The nanobody covers a largely helical surface of a PIN domain-containing protein from Betaproteobacteria, where leucines, alanines and prolines form a nonpolar patch alongside lysines and short stretches of loop. Every structure and binding outcome described here is computed; none is measured.

Target sequence: MRIFLDANVLFSAAKSDGAVRQLLGLLAQSGCASCVDAYVVEEARRNLAAKFPASIPYLNELLTTVEVIPTRAQPAGQATYGLPEKDRPVMAAAIAGHCDILVTGDKAHFAPLYGKRIEGVEILSPAMLGLKVLTRRS

Starting nanobody: EVQLVESGGGLVQAGGSLRLSCAASGSIVSINDMGWYRQAPGKQRVVVASIYSNGLINYSNSVKGRFTISRDNAKNTVYLQMNSLKPEDTAVYYCWLETKNLDFYWGQGTQVTVSS

Residues are numbered sequentially along each chain, not by an antibody scheme. At the start, the binder's CDR3 lies across target Ser12, Ala19, Pro126 and Ala127, CDR2 meets target Ala111 and its neighbours, and framework residues rest around target Leu131. All three CDRs approach target Lys107. Each round alters the best design so far, the incumbent, and is compared with it.

Round 1 makes the change N32D in CDR1, and predicted affinity is higher. Binder Asn32 only grazes target Lys107, whereas the similarly sized but negative Asp32 forms a salt bridge with it, the likely source of the gain. In the framework, Arg45 also picks up hydrogen bonds to the backbone of target Leu131 and Leu134. The change is kept.

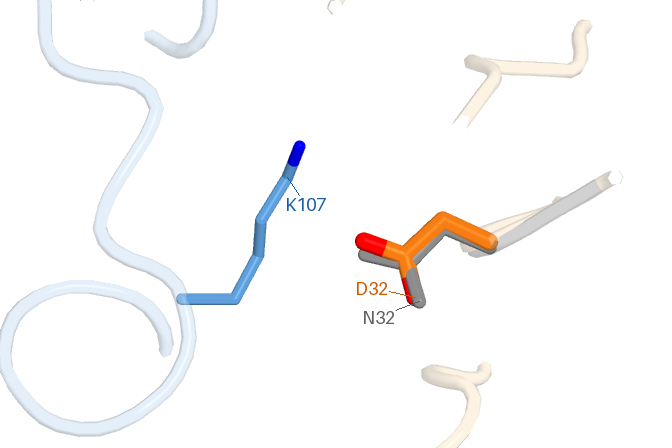
N32D beside target Lys107, with the old side chain in gray, the new one in orange and the target in blue. Dashes in these pictures mark polar contacts in a single prediction; a bond that most other predictions lack is treated as absent in the text.

Round 2 tries F104Y in CDR3, which leaves predicted affinity far lower. Binder Phe104 sits among target Ala19, Leu23, Pro126, Ala127 and Gly130. The variant cannot be placed reliably on the target, so its contacts are unknown, but tyrosine's hydroxyl may be costly to bury in such nonpolar surroundings. Phe104 stays.

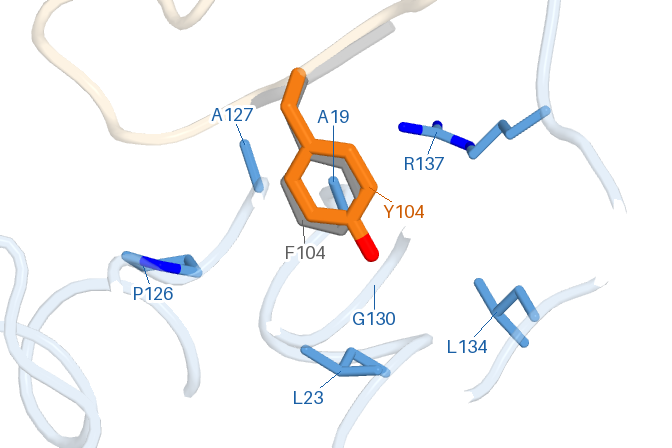
F104Y with target Ala19, Leu23, Pro126, Ala127, Gly130 and Leu134.

Round 3 pairs Y52H with F104Y, and predicted affinity is again far lower. In the incumbent, Tyr52 of CDR2 lies against target Lys107, Ala111 and Tyr114; the variant yields no dependable complex. Since F104Y does this alone, the round says little about the histidine. Neither change is kept.

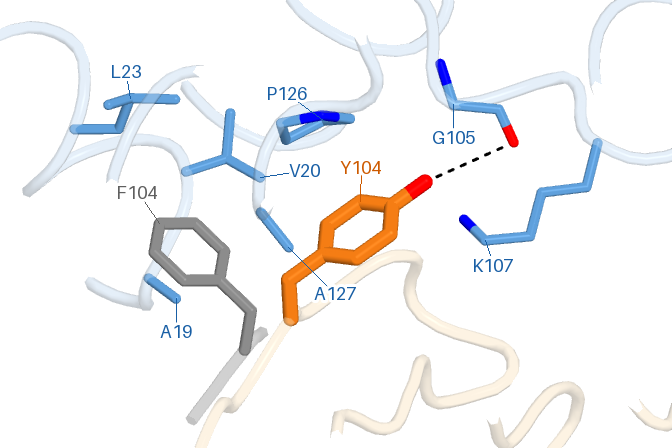
F104Y with target Ala19, Val20, Leu23, Lys107, Pro126 and Ala127.

With D33A in round 4, predicted affinity is higher. Asp33 of CDR1 has a salt bridge to target Lys107, and Ala33 gives it up while still touching the lysine. The contacts do not explain the gain. One possibility is that, with binder Asp32 and Glu98 already pairing with that lysine, another carboxylate crowds like charges together. This variant becomes the incumbent.

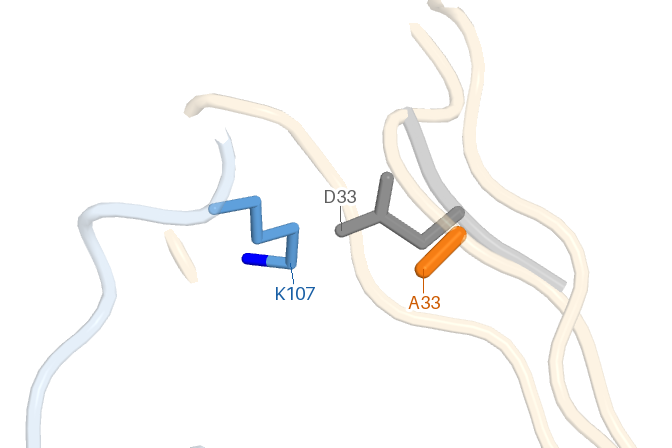
D33A next to target Lys107.

Round 5 brings N58Q and N101D together, giving higher predicted affinity. In CDR2, Gln58 hydrogen-bonds to the backbone of target Ala111, just as Asn58 does. In CDR3, Asp101 retains the main-chain hydrogen bond to target Ser12 and adds a salt bridge to target Lys15. Binder Leu102 also reaches target Val9, while binder Trp96 leaves target Ala127. The new charge pair is a plausible cause, but neither change is tested alone. Both carry forward.

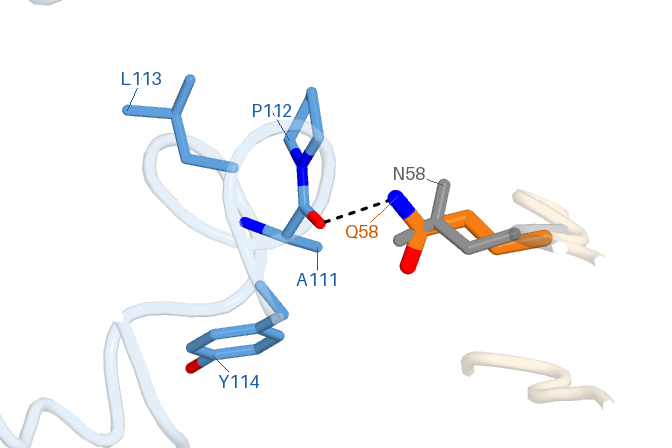
N58Q with target Ala111, Pro112, Leu113 and Tyr114.

In round 6, E98W in CDR3 sends predicted affinity far lower. The incumbent's Glu98 forms a salt bridge with target Lys107, touches Pro126, and hydrogen-bonds to Ser125 and the backbone of Ala127. No trustworthy binding mode emerges with tryptophan, whose bulky, neutral ring presumably cannot take over these polar interactions. The incumbent stands.

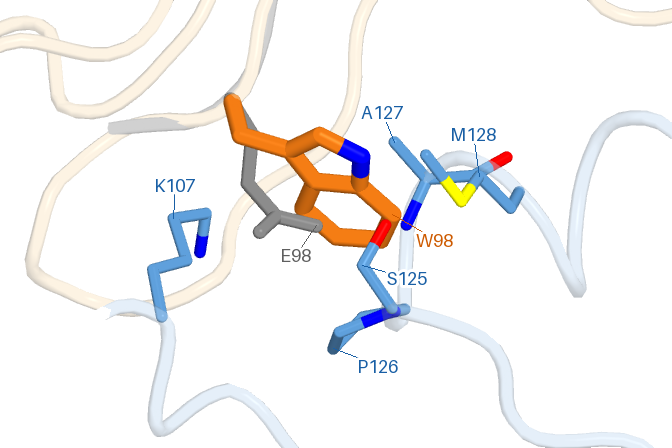
E98W laid onto the earlier design's pose, with target Lys107, Ser125, Pro126, Ala127 and Met128.

Round 7 tests F104H, and predicted affinity is lower. Binder His104 occupies much the same site as phenylalanine, gaining target Val20 and losing Gly130. Binder Glu98 also loses its hydrogen bond to target Ser125. A smaller, more polar ring seems a poorer match for this greasy patch, and the change is dropped.

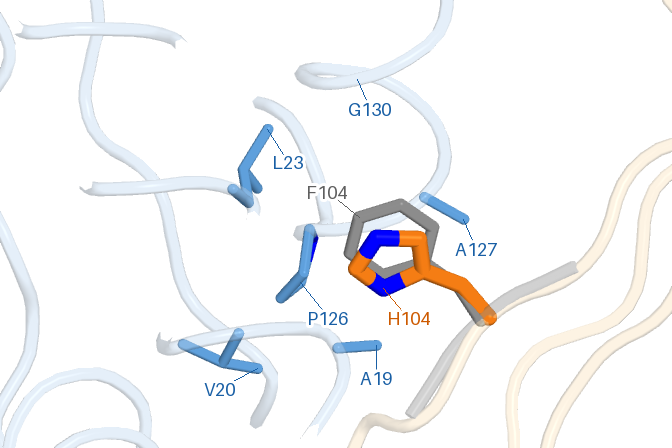
F104H among target Ala19, Val20, Leu23, Pro126, Ala127 and Gly130.

For E98T, in round 8, predicted affinity is far lower. The variant has no reliable placement, and threonine, short and uncharged, is unlikely to reproduce glutamate's links to target Lys107, Ser125 and Ala127. Large and small replacements now fare alike, which suggests that the loss of the carboxylate matters more than bulk. Binder Glu98 remains.

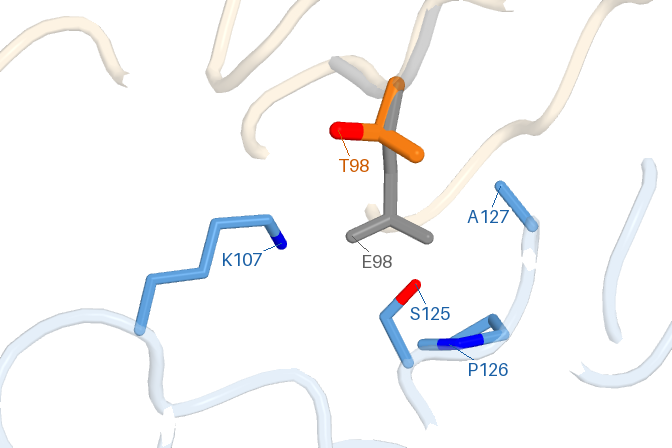
E98T laid onto the earlier design's pose, with target Lys107, Ser125, Pro126 and Ala127.

Round 9 makes S50A in CDR2, and predicted affinity is essentially unchanged. Binder Ser50 only brushes target Met128, and Ala50 has no consistent contact with the target, so the hydroxyl appears to contribute little. The incumbent keeps its serine.

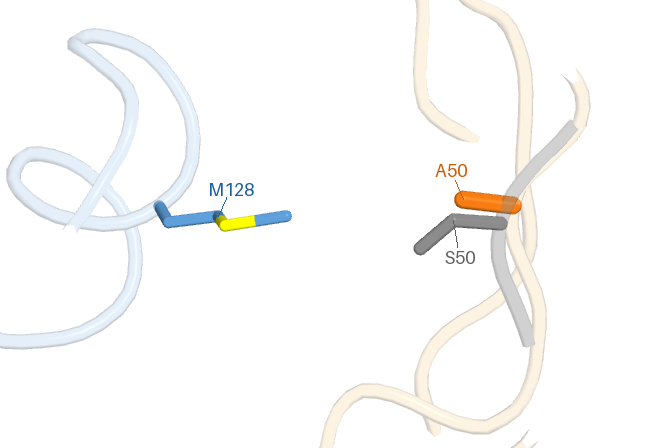
S50A near target Met128.

F104I follows in round 10, with lower predicted affinity. Binder Ile104 still meets target Ala19, Pro126 and Ala127, but no longer Leu23 or Gly130. Binder Trp96 trades target Met128 and Leu131 for Ala127, and binder Glu98 loses its bond to target Ser125. Hydrophobicity alone seems insufficient: a branched chain does not cover this patch as the flat ring does. Phe104 is retained.

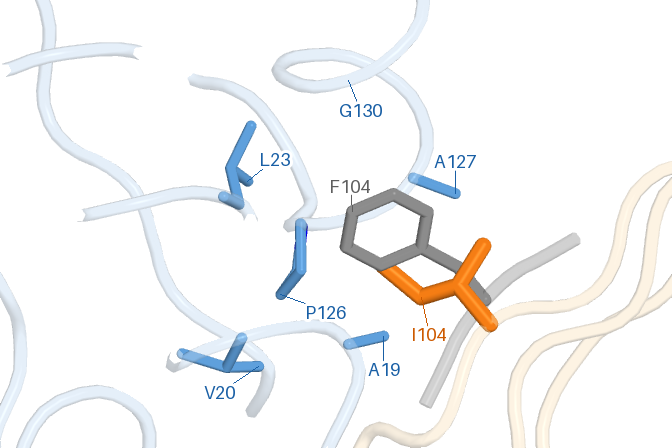
F104I among target Ala19, Val20, Leu23, Pro126, Ala127 and Gly130.

Round 11 takes Y52H on its own, and predicted affinity comes out far lower. Where binder Tyr52 spans target Lys107, Ala111 and Tyr114, His52 touches only the lysine. Hydrogen bonds from binder Arg45 to target Leu131 and from binder Glu98 to target Ser125 disappear too. The smaller ring probably leaves this part of the interface underpacked, and Tyr52 stays.

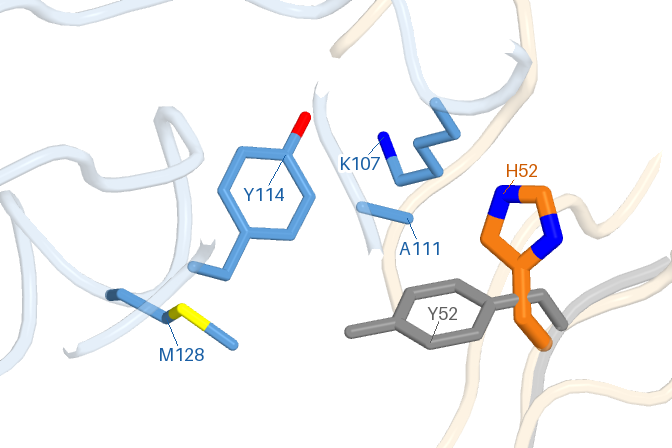
Y52H with target Lys107, Ala111, Tyr114 and Met128.

Combining S50F and F104I in round 12 gives far lower predicted affinity. No credible complex is obtained. F104I alone is milder and still gives a defined interface, so the large ring at binder position 50 may add a clash near target Met128. Both changes are discarded.

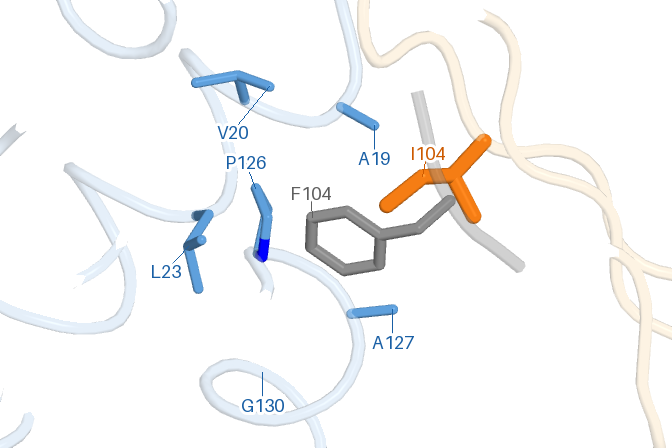
F104I with target Ala19, Val20, Leu23, Pro126, Ala127 and Gly130.

Round 13 applies D32N, restoring the starting residue, and predicted affinity is far lower. Binder Asn32 touches target Lys107 without a salt bridge, binder Ala33 loses contact with that lysine, and binder Trp96 parts from target Met128. The drop is larger than the gain in round 1, perhaps because Asp33 is no longer there to supply a negative charge from CDR1. Asp32 is kept.

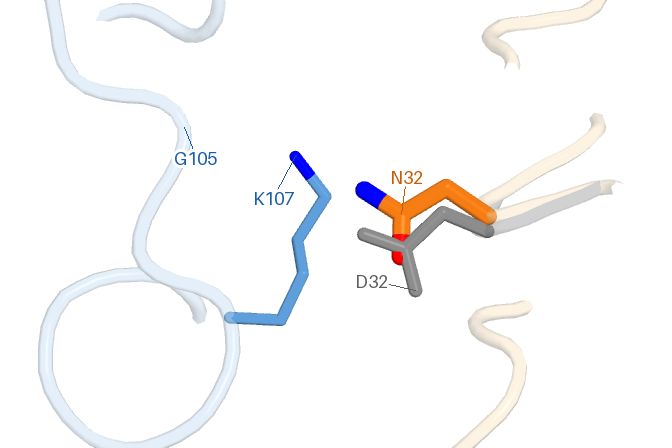
D32N beside target Gly105 and Lys107.

In round 14, D32N comes with Q58K, and predicted affinity is far lower. The salt bridge from binder position 32 to target Lys107 is again missing, while binder Lys58 hydrogen-bonds to the backbone of target Pro112 and Tyr114 instead of Ala111. D32N alone causes a large drop, so all that can be said of Lys58 is that it does not compensate. The incumbent holds.

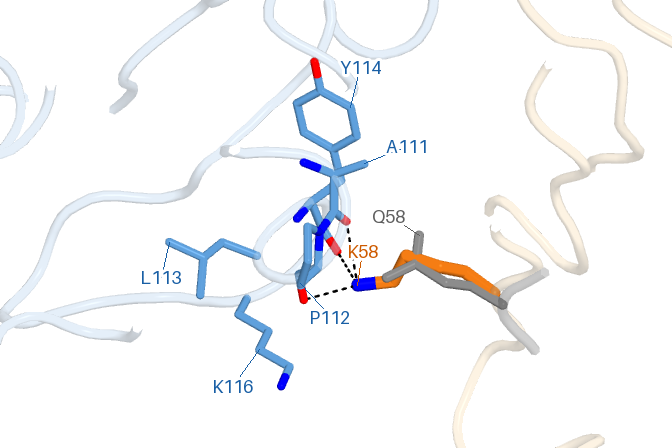
Q58K with target Ala111, Pro112, Leu113, Tyr114 and Lys116.

Round 15 joins D32A to Y52W; predicted affinity is far lower. Binder Ala32 touches target Lys107 but cannot pair with its charge. Binder Trp52 keeps target Lys107 and Tyr114 and exchanges Ala111 for Met128. The lost salt bridge is a likely contributor, though the effects of the two changes cannot be separated. Neither is adopted.

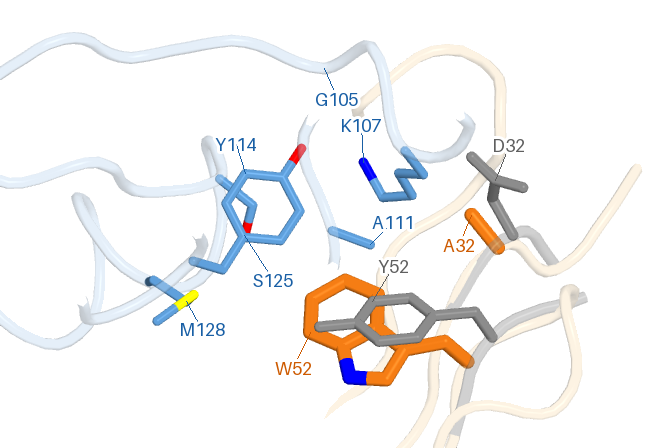
Y52W and D32A with target Gly105, Lys107, Ala111, Tyr114, Ser125 and Met128.

Round 16 introduces L102V in CDR3, and predicted affinity is far lower. Binder Leu102 nestles against target Asn8, Val9, Ser12, Gly105 and Pro126. Val102 gains a main-chain hydrogen bond to target Ser12 but falls short of Asn8 and Val9, and binder Trp96 loses target Met128 and Leu131. Valine is probably too short to fill the site, and Leu102 stays.

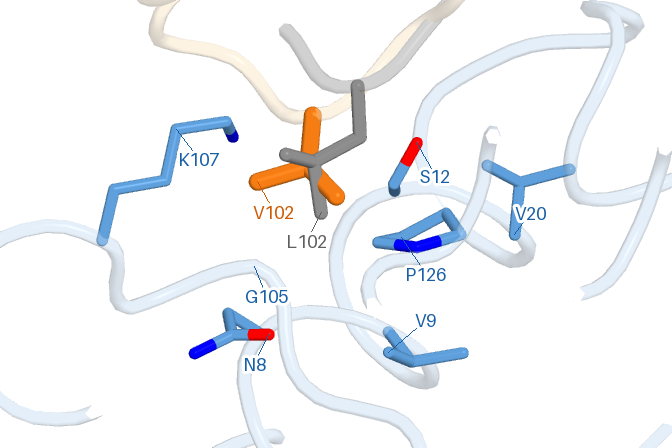
L102V with target Asn8, Val9, Ser12, Gly105 and Pro126.

The best design overall is the incumbent from round 5, carrying N32D, D33A, N58Q and N101D. Its predicted affinity is far higher than that of the starting nanobody, and its interface is modelled with confidence.

Final nanobody: EVQLVESGGGLVQAGGSLRLSCAASGSIVSIDAMGWYRQAPGKQRVVVASIYSNGLIQYSNSVKGRFTISRDNAKNTVYLQMNSLKPEDTAVYYCWLETKDLDFYWGQGTQVTVSS

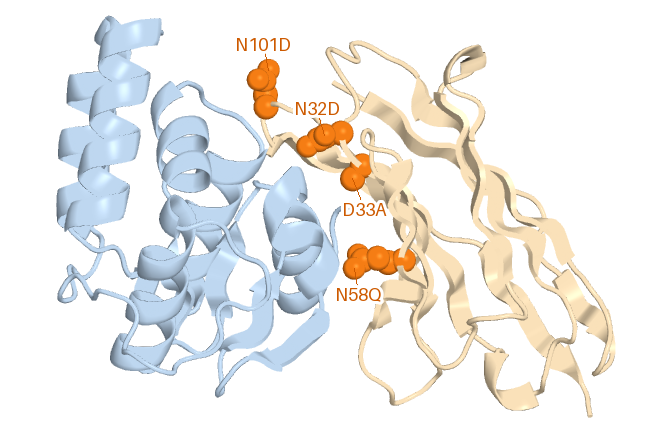
The whole final complex, with the target in pale blue, the binder in pale orange and the side chains that differ from the start as orange spheres.

Against this target, the predictions favor well-placed negative charges around closely fitted nonpolar side chains. Target Lys107 is best served by binder Asp32 and Glu98, the latter also bonding to target Ser125 and Ala127, with a small neutral residue at binder position 33. Binder Asp101, facing target Lys15, and Gln58, at the backbone of target Ala111, are favored as a pair. For packing, the predictions prefer a nonpolar aromatic ring at binder position 104, leucine's reach at 102, and tyrosine at 52 to span target Lys107, Ala111 and Tyr114. Binder position 50 accepts serine or alanine, while bulk there is suspect. The changes to avoid in the binder are removing the charge at 32 or 98, shrinking 52 or 102, and putting a polar ring or a branched chain at 104.